# Nanobody designs against a DUF2190 family protein from Mailhella

Target, a DUF2190 family protein from Mailhella: MQNKIQGTHLVIYAPSSTPVKGGDLVKLGDSFYGVAVNDLAVNETGIVDTDGVFELPKATGAVTQGAPLYVGSDGKVTATATDKAYCGRAFAAAGGSDATVKVMLNFGVDPSAYNAG

Starting nanobody, numbered sequentially along the chain: QVQLVESGGGSVQAGGSLRLSCAASGSGLSILLMGWYRQAPGKQRELVAAIDDYGTTEYADFVKGRFTISRDNAKNTVYLQMNSLKPEDTAVYYCKADARSLYDYHKYYKYWGQGTQVTVSS

Structure prediction before any mutation:
Amino acid sequence: MQNKIQGTHLVIYAPSSTPVKGGDLVKLGDSFYGVAVNDLAVNETGIVDTDGVFELPKATGAVTQGAPLYVGSDGKVTATATDKAYCGRAFAAAGGSDATVKVMLNFGVDPSAYNAG
Amino acid sequence: QVQLVESGGGSVQAGGSLRLSCAASGSGLSILLMGWYRQAPGKQRELVAAIDDYGTTEYADFVKGRFTISRDNAKNTVYLQMNSLKPEDTAVYYCKADARSLYDYHKYYKYWGQGTQVTVSS
Repeated sequence: MQNKIQGTHLVIYAPSSTPVKGGDLVKLGDSFYGVAVNDLAVNETGIVDTDGVFELPKATGAVTQGAPLYVGSDGKVTATATDKAYCGRAFAAAGGSDATVKVMLNFGVDPSAYNAG
Repeated sequence: QVQLVESGGGSVQAGGSLRLSCAASGSGLSILLMGWYRQAPGKQRELVAAIDDYGTTEYADFVKGRFTISRDNAKNTVYLQMNSLKPEDTAVYYCKADARSLYDYHKYYKYWGQGTQVTVSS
């Protein structure tokens, strides 16, 4: 029995207030992100990719391979979980001053959610 | 390259119906998402309806069940059946296609048609 609706992780999205460039990380929901595949004008419906390894802007700080990653208020990816939404896991290590990190987007579980309480 | 050819526009009395068609031609690309947008004079272009290659549809709130988008993947053609037309539906209707390269799956392209006029008289 197959109940698979589609074989892709491409999601329909339209920016509401600020245009989006191809390659931008966009928030789709609580701890759910995508990367725009093309430029999108405000209210233009297009495609966002929610699965794969993406090279994204990183906040200062070293990241080890497999580290849980979060999105800060500046839109940059960090290993620091406090008050930030989970976005996936580090595909590879990144040095403290590296401008980017390779993110396995939406992969795994947020380990900071286990320690709530 | 993809080329989009719209047809089916025209003038109709309020309450009438029109069916828009948009045929996509080209090679080397997979067409992932097709849709209809409209632009009235002095207004911004707005989504009317979109349909992906699996048949998943999205409609703007103002459609309220009056329009139906459909797609014939064998002909690479998208249709917009517009029923219960109102004077506020008067606009140029544009077809859009979002495509992915068959040769480099990291490459995505957007294509727009030239538009077809829809005029609804009261």

Every structure and effect described here is a computational prediction, with nothing measured in the lab.

## 1. Position 52

Changing D to I at position 52, in the nanobody's CDR2, gives a large predicted gain. D52 only grazes target Q6, whereas I52 packs against target I12, so a nonpolar side chain probably suits this spot better than a charged one. Elsewhere, nanobody L33 and Y37 gain packing on target T45 and E44 respectively, and nanobody Y54 forms a hydrogen bond to the backbone of target L10. This mutant becomes the parent.

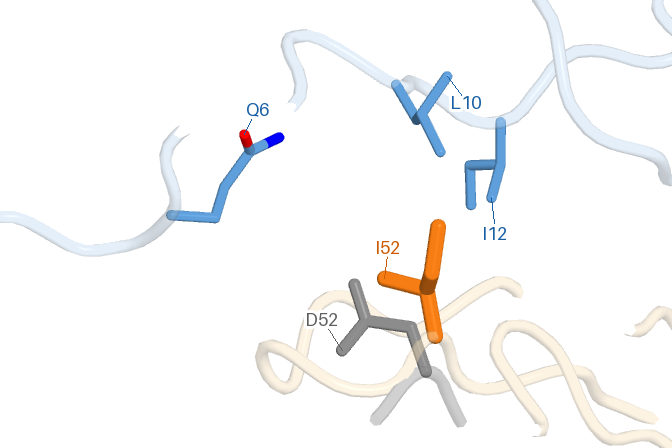
D to I at position 52 near target Q6, L10 and I12, with the old side chain gray, the new one orange and target residues blue. Throughout, dashed lines are the polar contacts of just the one model drawn; a bond that most other predictions lack is treated as absent in the text.

## 2. Position 58

E to V at position 58 in CDR2 is predicted to be tolerated, with little change either way. E58 packs against target T45 and hydrogen-bonds to it. V58 gives that up and rests on target I12, as nanobody T56 now does too. The new packing may roughly offset the lost polar contact. The parent is unchanged.

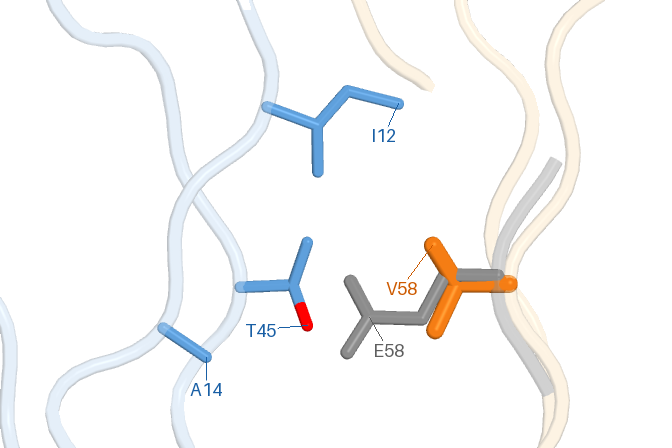
E to V at position 58, with target I12, A14 and T45.

## 3. Position 33

With L to I at position 33 in CDR1, the mutant is predicted to bind much worse. L33 spans target I12, T45, G46 and I47, but I33 reaches only I47. Nanobody Y54 and E58 also lose their hydrogen bonds to the target, and Y37 slips off target E44. Isoleucine branches closer to the backbone than leucine, a shape that seems to fit poorly in this parent. The edit is not kept.

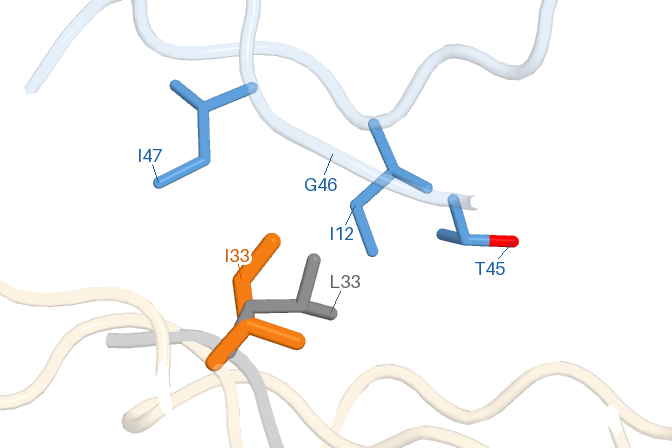
L to I at position 33, with target I12, T45, G46 and I47.

## 4. Position 50

A to G at position 50 in CDR2 is expected to hurt considerably. The methyl group of A50 lies against target T45, and glycine makes no lasting contact. Nanobody L33 and E58 lose their packing on T45 as well, and Y37 leaves target E44. The methyl may help seat its neighbors, or glycine may loosen the strand. The parent keeps A50.

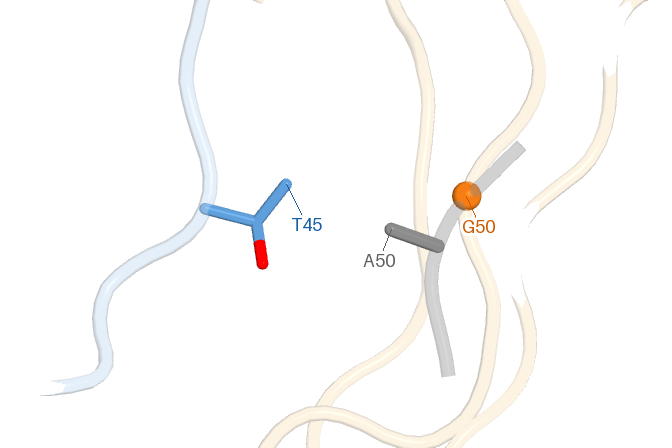
A to G at position 50, beside target T45.

## 5. Positions 98, 109 and 110

Three CDR3 edits, D to S at position 98, Y to F at position 109 and K to E at position 110, bring a large predicted loss. In the parent, D98 lies against target I47 and Y109 brushes target N38. K110 packs on N38, hydrogen-bonds to the backbone of target D39 and forms a salt bridge with target E44. The mutant has no reliable modelled placement. Charge repulsion at 110 is a plausible cause, though untested alone, and the parent stands.

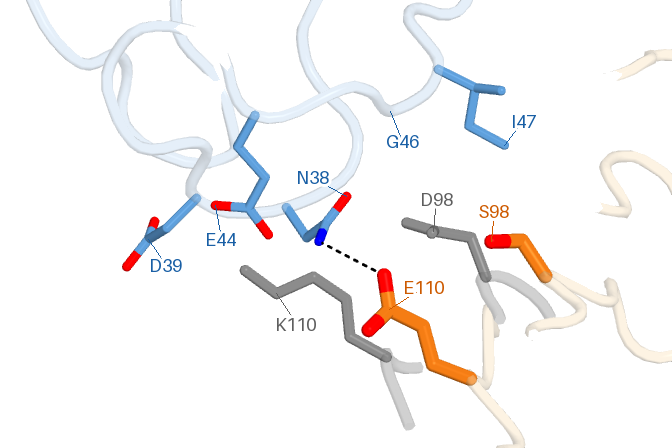
K to E at position 110 and D to S at position 98, with target N38, D39, E44, G46 and I47.

## 6. Position 54

For Y to L at position 54 in CDR2, the predicted effect is strongly negative. Y54 packs against target I5 and Q6 and hydrogen-bonds to the L10 backbone. Leucine has neither the ring nor a hydrogen-bonding group, and finds no steady partner. Nanobody I52, D53 and T56 pick up contacts, but Y37 loses its packing on target E44 and E58 lets go of target T45. Y54 stays.

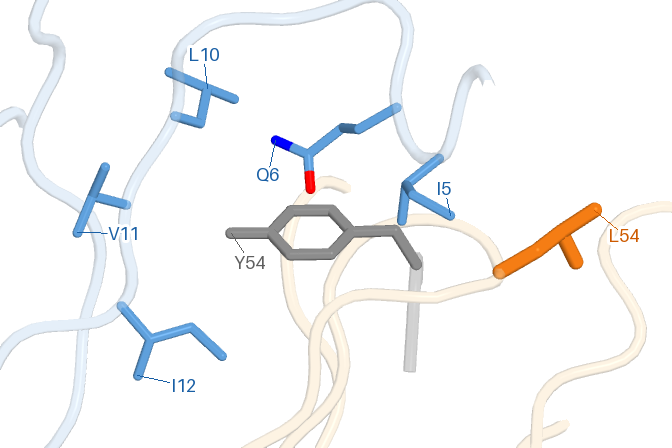
Y to L at position 54, with target I5, Q6, L10, V11 and I12.

## 7. Positions 32, 53 and 56

L to I at position 32, D to Y at position 53 and T to Q at position 56 are together predicted to be advantageous. In CDR1, I32 keeps the contact with target I47 and adds target L10. In CDR2, Y53 packs on and hydrogen-bonds to target T8, where D53 had no stable contact, and Q56 settles on target I12, which T56 only skimmed. Nanobody I52 also reaches L10, while E58 moves from target T45 to I12.

Broader coverage of this largely nonpolar surface probably explains the gain, though no single edit can be credited. This mutant is the new parent.

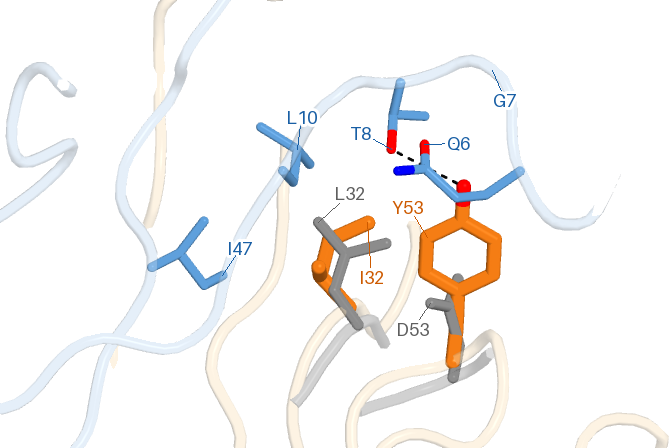
L to I at position 32 and D to Y at position 53, with target Q6, G7, T8, L10 and I47.

## 8. Position 54

Y to F at position 54 is predicted to be very damaging. Removing just the hydroxyl costs the hydrogen bond to the target L10 backbone, and the ring, once packed on target I5 and Q6, now hardly meets I5. Nanobody Y53 also loses its packing on target T8. The hydroxyl appears to hold the ring in place, so the parent retains tyrosine.

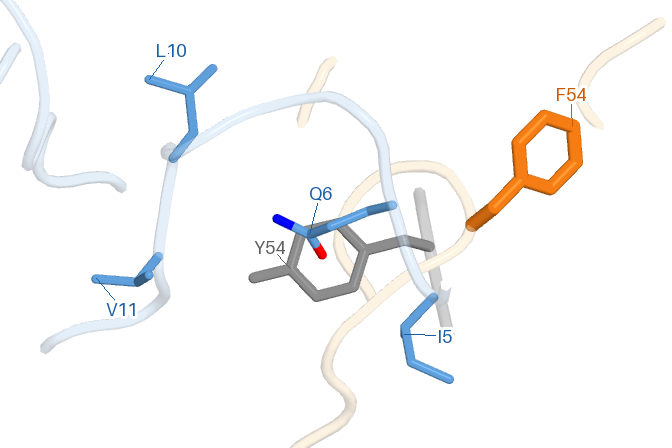
Y to F at position 54, with target I5, Q6, L10 and V11.

## 9. Positions 33, 53 and 57

A mutant with L to S at position 33, Y to S at position 53 and T to L at position 57 is predicted to bind far worse. It cannot be placed on the target with confidence. Serine is probably too small to replace either L33, across target I12, T45, G46 and I47, or Y53, on target T8. T57 in CDR2 only grazes target I12, and its share in the loss is unknown. None of the edits is carried forward.

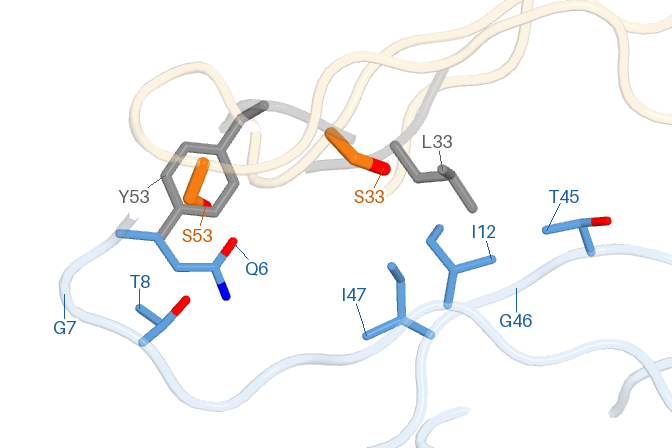
L to S at position 33 and Y to S at position 53, with target Q6, G7, T8, I12, T45, G46 and I47.

## 10. Positions 54, 98 and 110

Combining Y to W at position 54, D to Y at position 98 and K to S at position 110 produces a large predicted loss. W54 keeps the tyrosine's contacts, adds packing on target V11 and hydrogen-bonds to target Q6. Y98 packs on target G46 and I47, which D98 only brushes in this parent, and hydrogen-bonds to target E44.

However, S110 loses the lysine's hold on target N38, D39 and E44. Nanobody Y37 loses its hydrogen bond to the target T45 backbone, and L47 and Y53 lose packing. These losses may outweigh the new contacts, and the parent stays as it is.

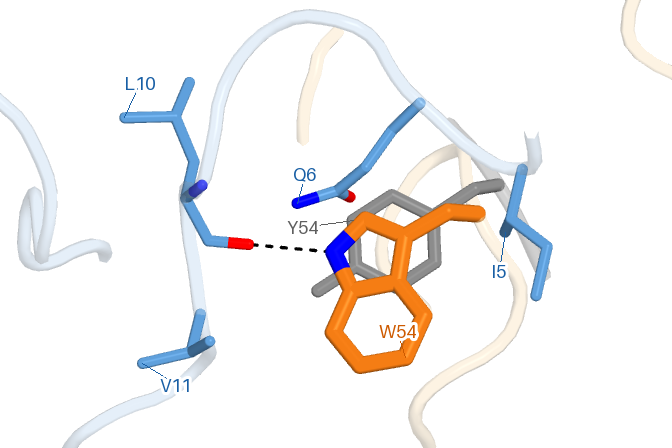
Y to W at position 54, with target I5, Q6, L10 and V11.

## 11. Positions 53, 100 and 110

Y to L at position 53, R to E at position 100 and K to A at position 110 are expected to hurt badly as a set. No dependable binding arrangement emerges. Leucine cannot make the hydrogen bond from Y53 to target T8, and alanine cannot pair with target E44. R100 in CDR3 has only marginal contact with target T8 and L10, so the role of its charge reversal is unclear. The mutant is dropped.

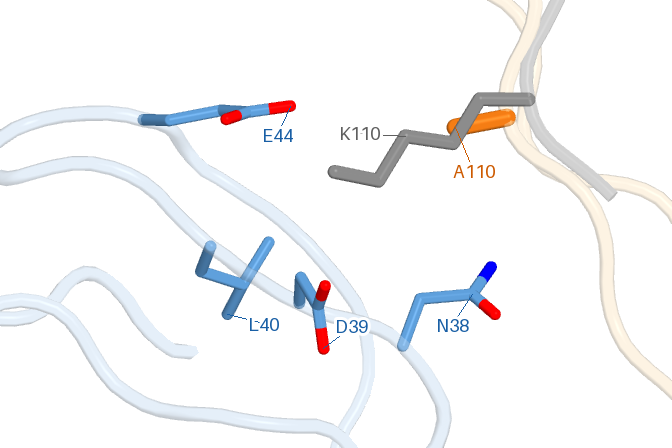
K to A at position 110, with target N38, D39, L40 and E44.

## 12. Positions 54, 109 and 110

The predicted effect of Y to S at position 54, Y to M at position 109 and K to E at position 110 is sharply negative. The mutant's position on the target is uncertain. It gives up the ring that lies on target I5 and Q6 and puts an acid where K110 met target D39 and E44. Either could matter more than replacing Y109, which scarcely meets target N38. The parent is kept.

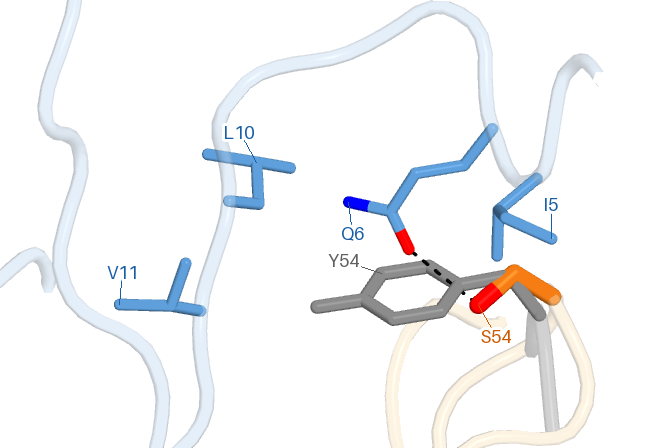
Y to S at position 54, with target I5, Q6, L10 and V11.

## 13. Positions 52, 57 and 110

I to F at position 52, T to F at position 57 and K to L at position 110 yield a mutant predicted to bind much worse. Its complex is too uncertain to show contacts. The rings might crowd target L10 and I12, where I52 packs and T57 sits at the margin, and L110 cannot form the salt bridge to target E44. These causes cannot be separated, and the edits are discarded.

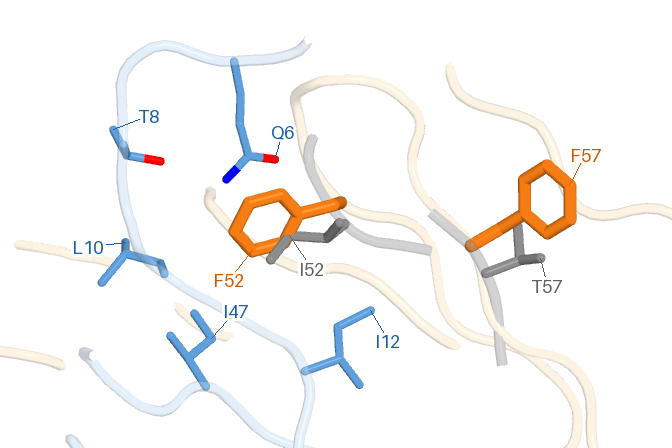
I to F at position 52 and T to F at position 57, with target Q6, T8, L10, I12 and I47.

## 14. Positions 50, 54 and 57

A to G at position 50, Y to S at position 54 and T to S at position 57 give a predicted loss. S54 packs on and hydrogen-bonds to target Q6, but loses target I5 and the L10 backbone. Positions 50 and 57 touch the target only lightly, before and after. New contacts from nanobody Y37, L47 and I52 to target T45, N43 and V11, respectively, may explain why the drop is milder than for glycine alone in an earlier parent. The current parent remains.

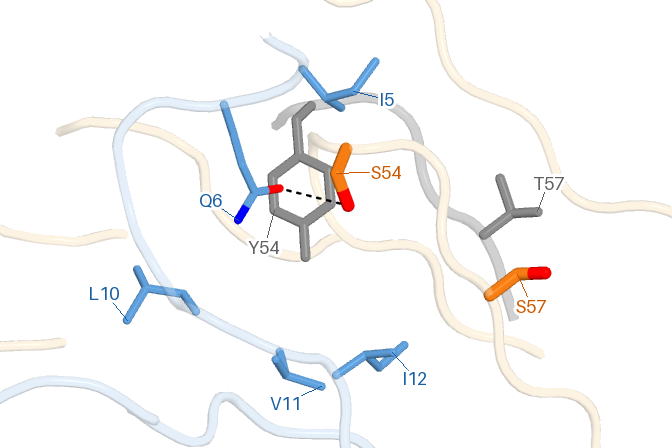
Y to S at position 54 and T to S at position 57, with target I5, Q6, L10, V11 and I12.

## 15. Positions 52, 108 and 110

Together, I to W at position 52, Y to K at position 108 and K to H at position 110 are predicted to be highly damaging. No convincing complex is modelled. In the parent, Y108 in CDR3 packs on target V37 and I47, a nonpolar surface probably ill suited to lysine. Tryptophan may be too bulky against target L10 and I12, and histidine, shorter than lysine and mostly uncharged, may serve target E44 poorly. The parent does not change.

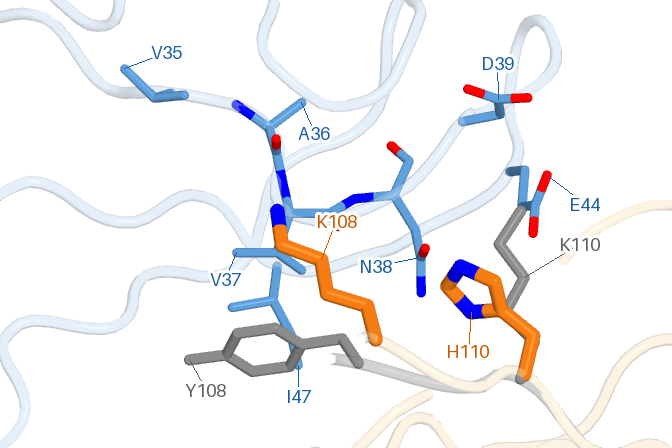
Y to K at position 108 and K to H at position 110, laid onto the parent's pose, with target V35, A36, V37, N38, D39, E44 and I47.

## 16. Positions 50, 52 and 54

A large predicted loss follows A to V at position 50, I to L at position 52 and Y to K at position 54. V50 packs on target I12 and T45, improving on the alanine's light touch, but L52 keeps only I12 and K54 holds none of the tyrosine's contacts. Nanobody I32 leaves target L10, and Y53 leaves target T8. The grip around L10 seems to come apart, and the mutant is set aside.

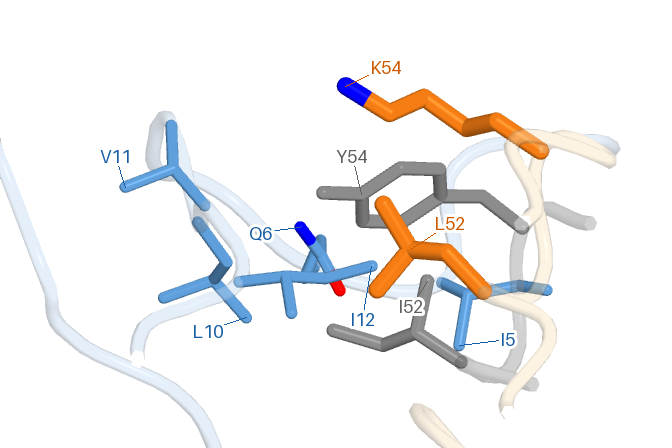
Y to K at position 54 and I to L at position 52, with target I5, Q6, L10, V11 and I12.

## 17. Positions 32, 52 and 56

With I to L at position 32, I to L at position 52 and Q to Y at position 56, the design is predicted to bind far worse. L32 retains target I47 and L52 retains target I12, but both lose target L10. Y56 packs on I12 as Q56 did. The loss suggests that side-chain shape matters near L10, although the tyrosine could also contribute. The parent carries on unedited.

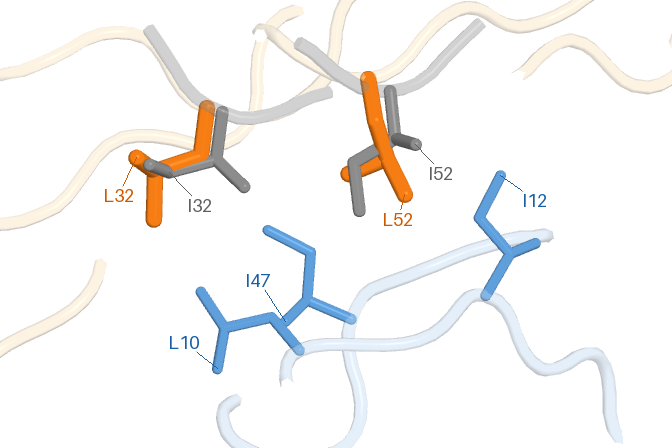
I to L at positions 52 and 32, with target L10, I12 and I47.

## 18. Positions 33, 58 and 105

L to I at position 33, E to V at position 58 and Y to P at position 105 deliver a predicted gain. This time I33 holds target I12, G46 and I47, giving up only T45, which V58 now covers along with I12. Nanobody Y37 adds a hydrogen bond to T45, I52 shifts from target L10 to V11, and Y108 loses its backbone hydrogen bond to target N38. Position 105 in CDR3 makes no steady contact with either side chain.

Alone in an earlier parent, I33 was a large predicted loss and V58 was neutral. They may complement each other or depend on the intervening edits, and proline may stiffen the loop; the contacts do not settle which. This mutant becomes the parent.

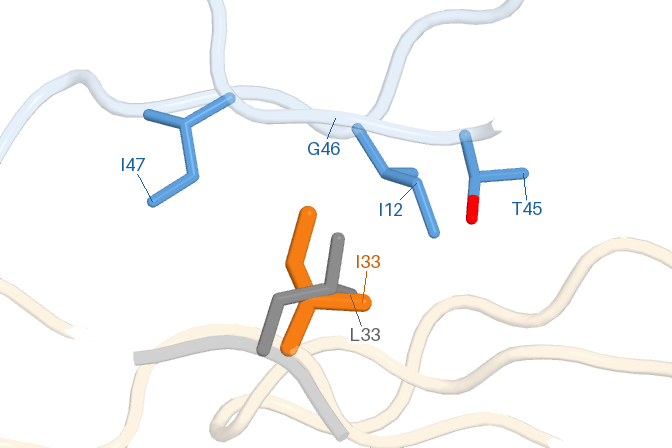
L to I at position 33, with target I12, T45, G46 and I47.

## 19. Positions 50, 53 and 100

A to E at position 50, Y to E at position 53 and R to S at position 100 are expected to hurt severely. The mutant has no trustworthy modelled placement. Glutamate may be too large and charged for the spot where A50 meets target T45, and a poor substitute for Y53, which packs on target Q6 and hydrogen-bonds to T8. R100 only skims target L10. The parent is retained.

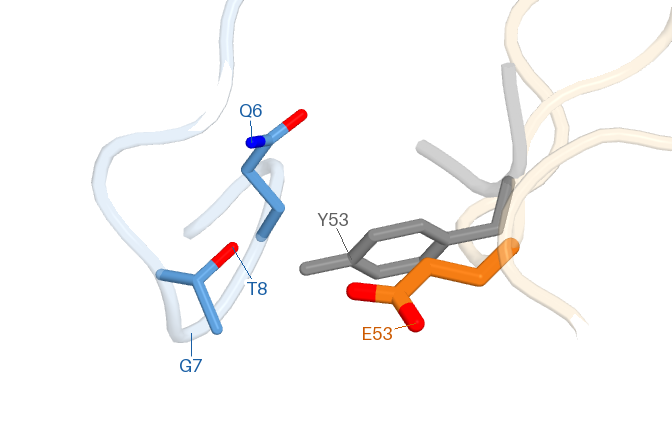
Y to E at position 53, with target Q6, G7 and T8.

## What the predictions favor

The best design is mutant 18, which has a confidently modelled interface and is predicted to bind far better than the start. It carries the new residues I32, I33, I52, Y53, Q56, V58 and P105.

Final nanobody: QVQLVESGGGSVQAGGSLRLSCAASGSGLSIIIMGWYRQAPGKQRELVAAIIYYGQTVYADFVKGRFTISRDNAKNTVYLQMNSLKPEDTAVYYCKADARSLYDPHKYYKYWGQGTQVTVSS

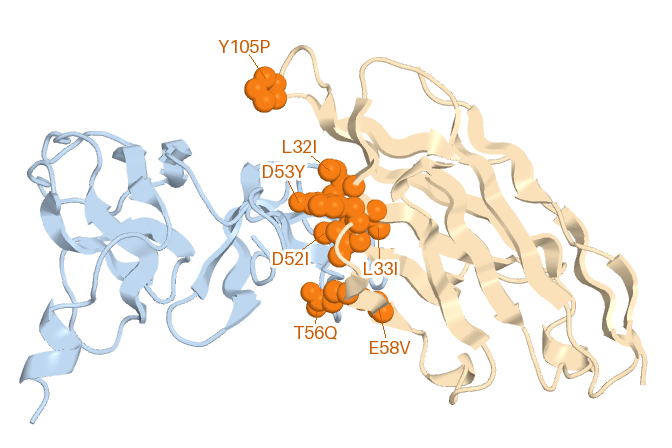
The whole final complex, with the target pale blue, the nanobody pale orange and side chains that differ from the start as orange spheres.

The predictions favor aliphatic side chains over target L10, V11, I12 and I47, supplied by nanobody positions 32, 33, 52 and 58. Isoleucine at 52 is the only edit with a predicted gain on its own, while the choice between leucine and isoleucine at 33 depends on context. Nanobody Q56 adds packing on target I12, and D98 and Y108 on target I47.

Around target I5, Q6 and T8, the favored side chains are rings that also hydrogen-bond: nanobody Y53 to T8, and especially Y54 to the L10 backbone. Target T45 is held by nanobody A50, V58 and the framework residues Y37 and L47. Acidic target E44 pairs with nanobody K96, which is never varied, and K110. Every mutant lacking K110 is a large predicted loss, though each also carries other edits.

The predictions argue against glycine at nanobody position 50, phenylalanine or leucine at 54, and a return to aspartate at 52. With less certainty, because they come from combined edits, they also disfavor leucine or bulky rings at 52 and any replacement of the lysine at 110.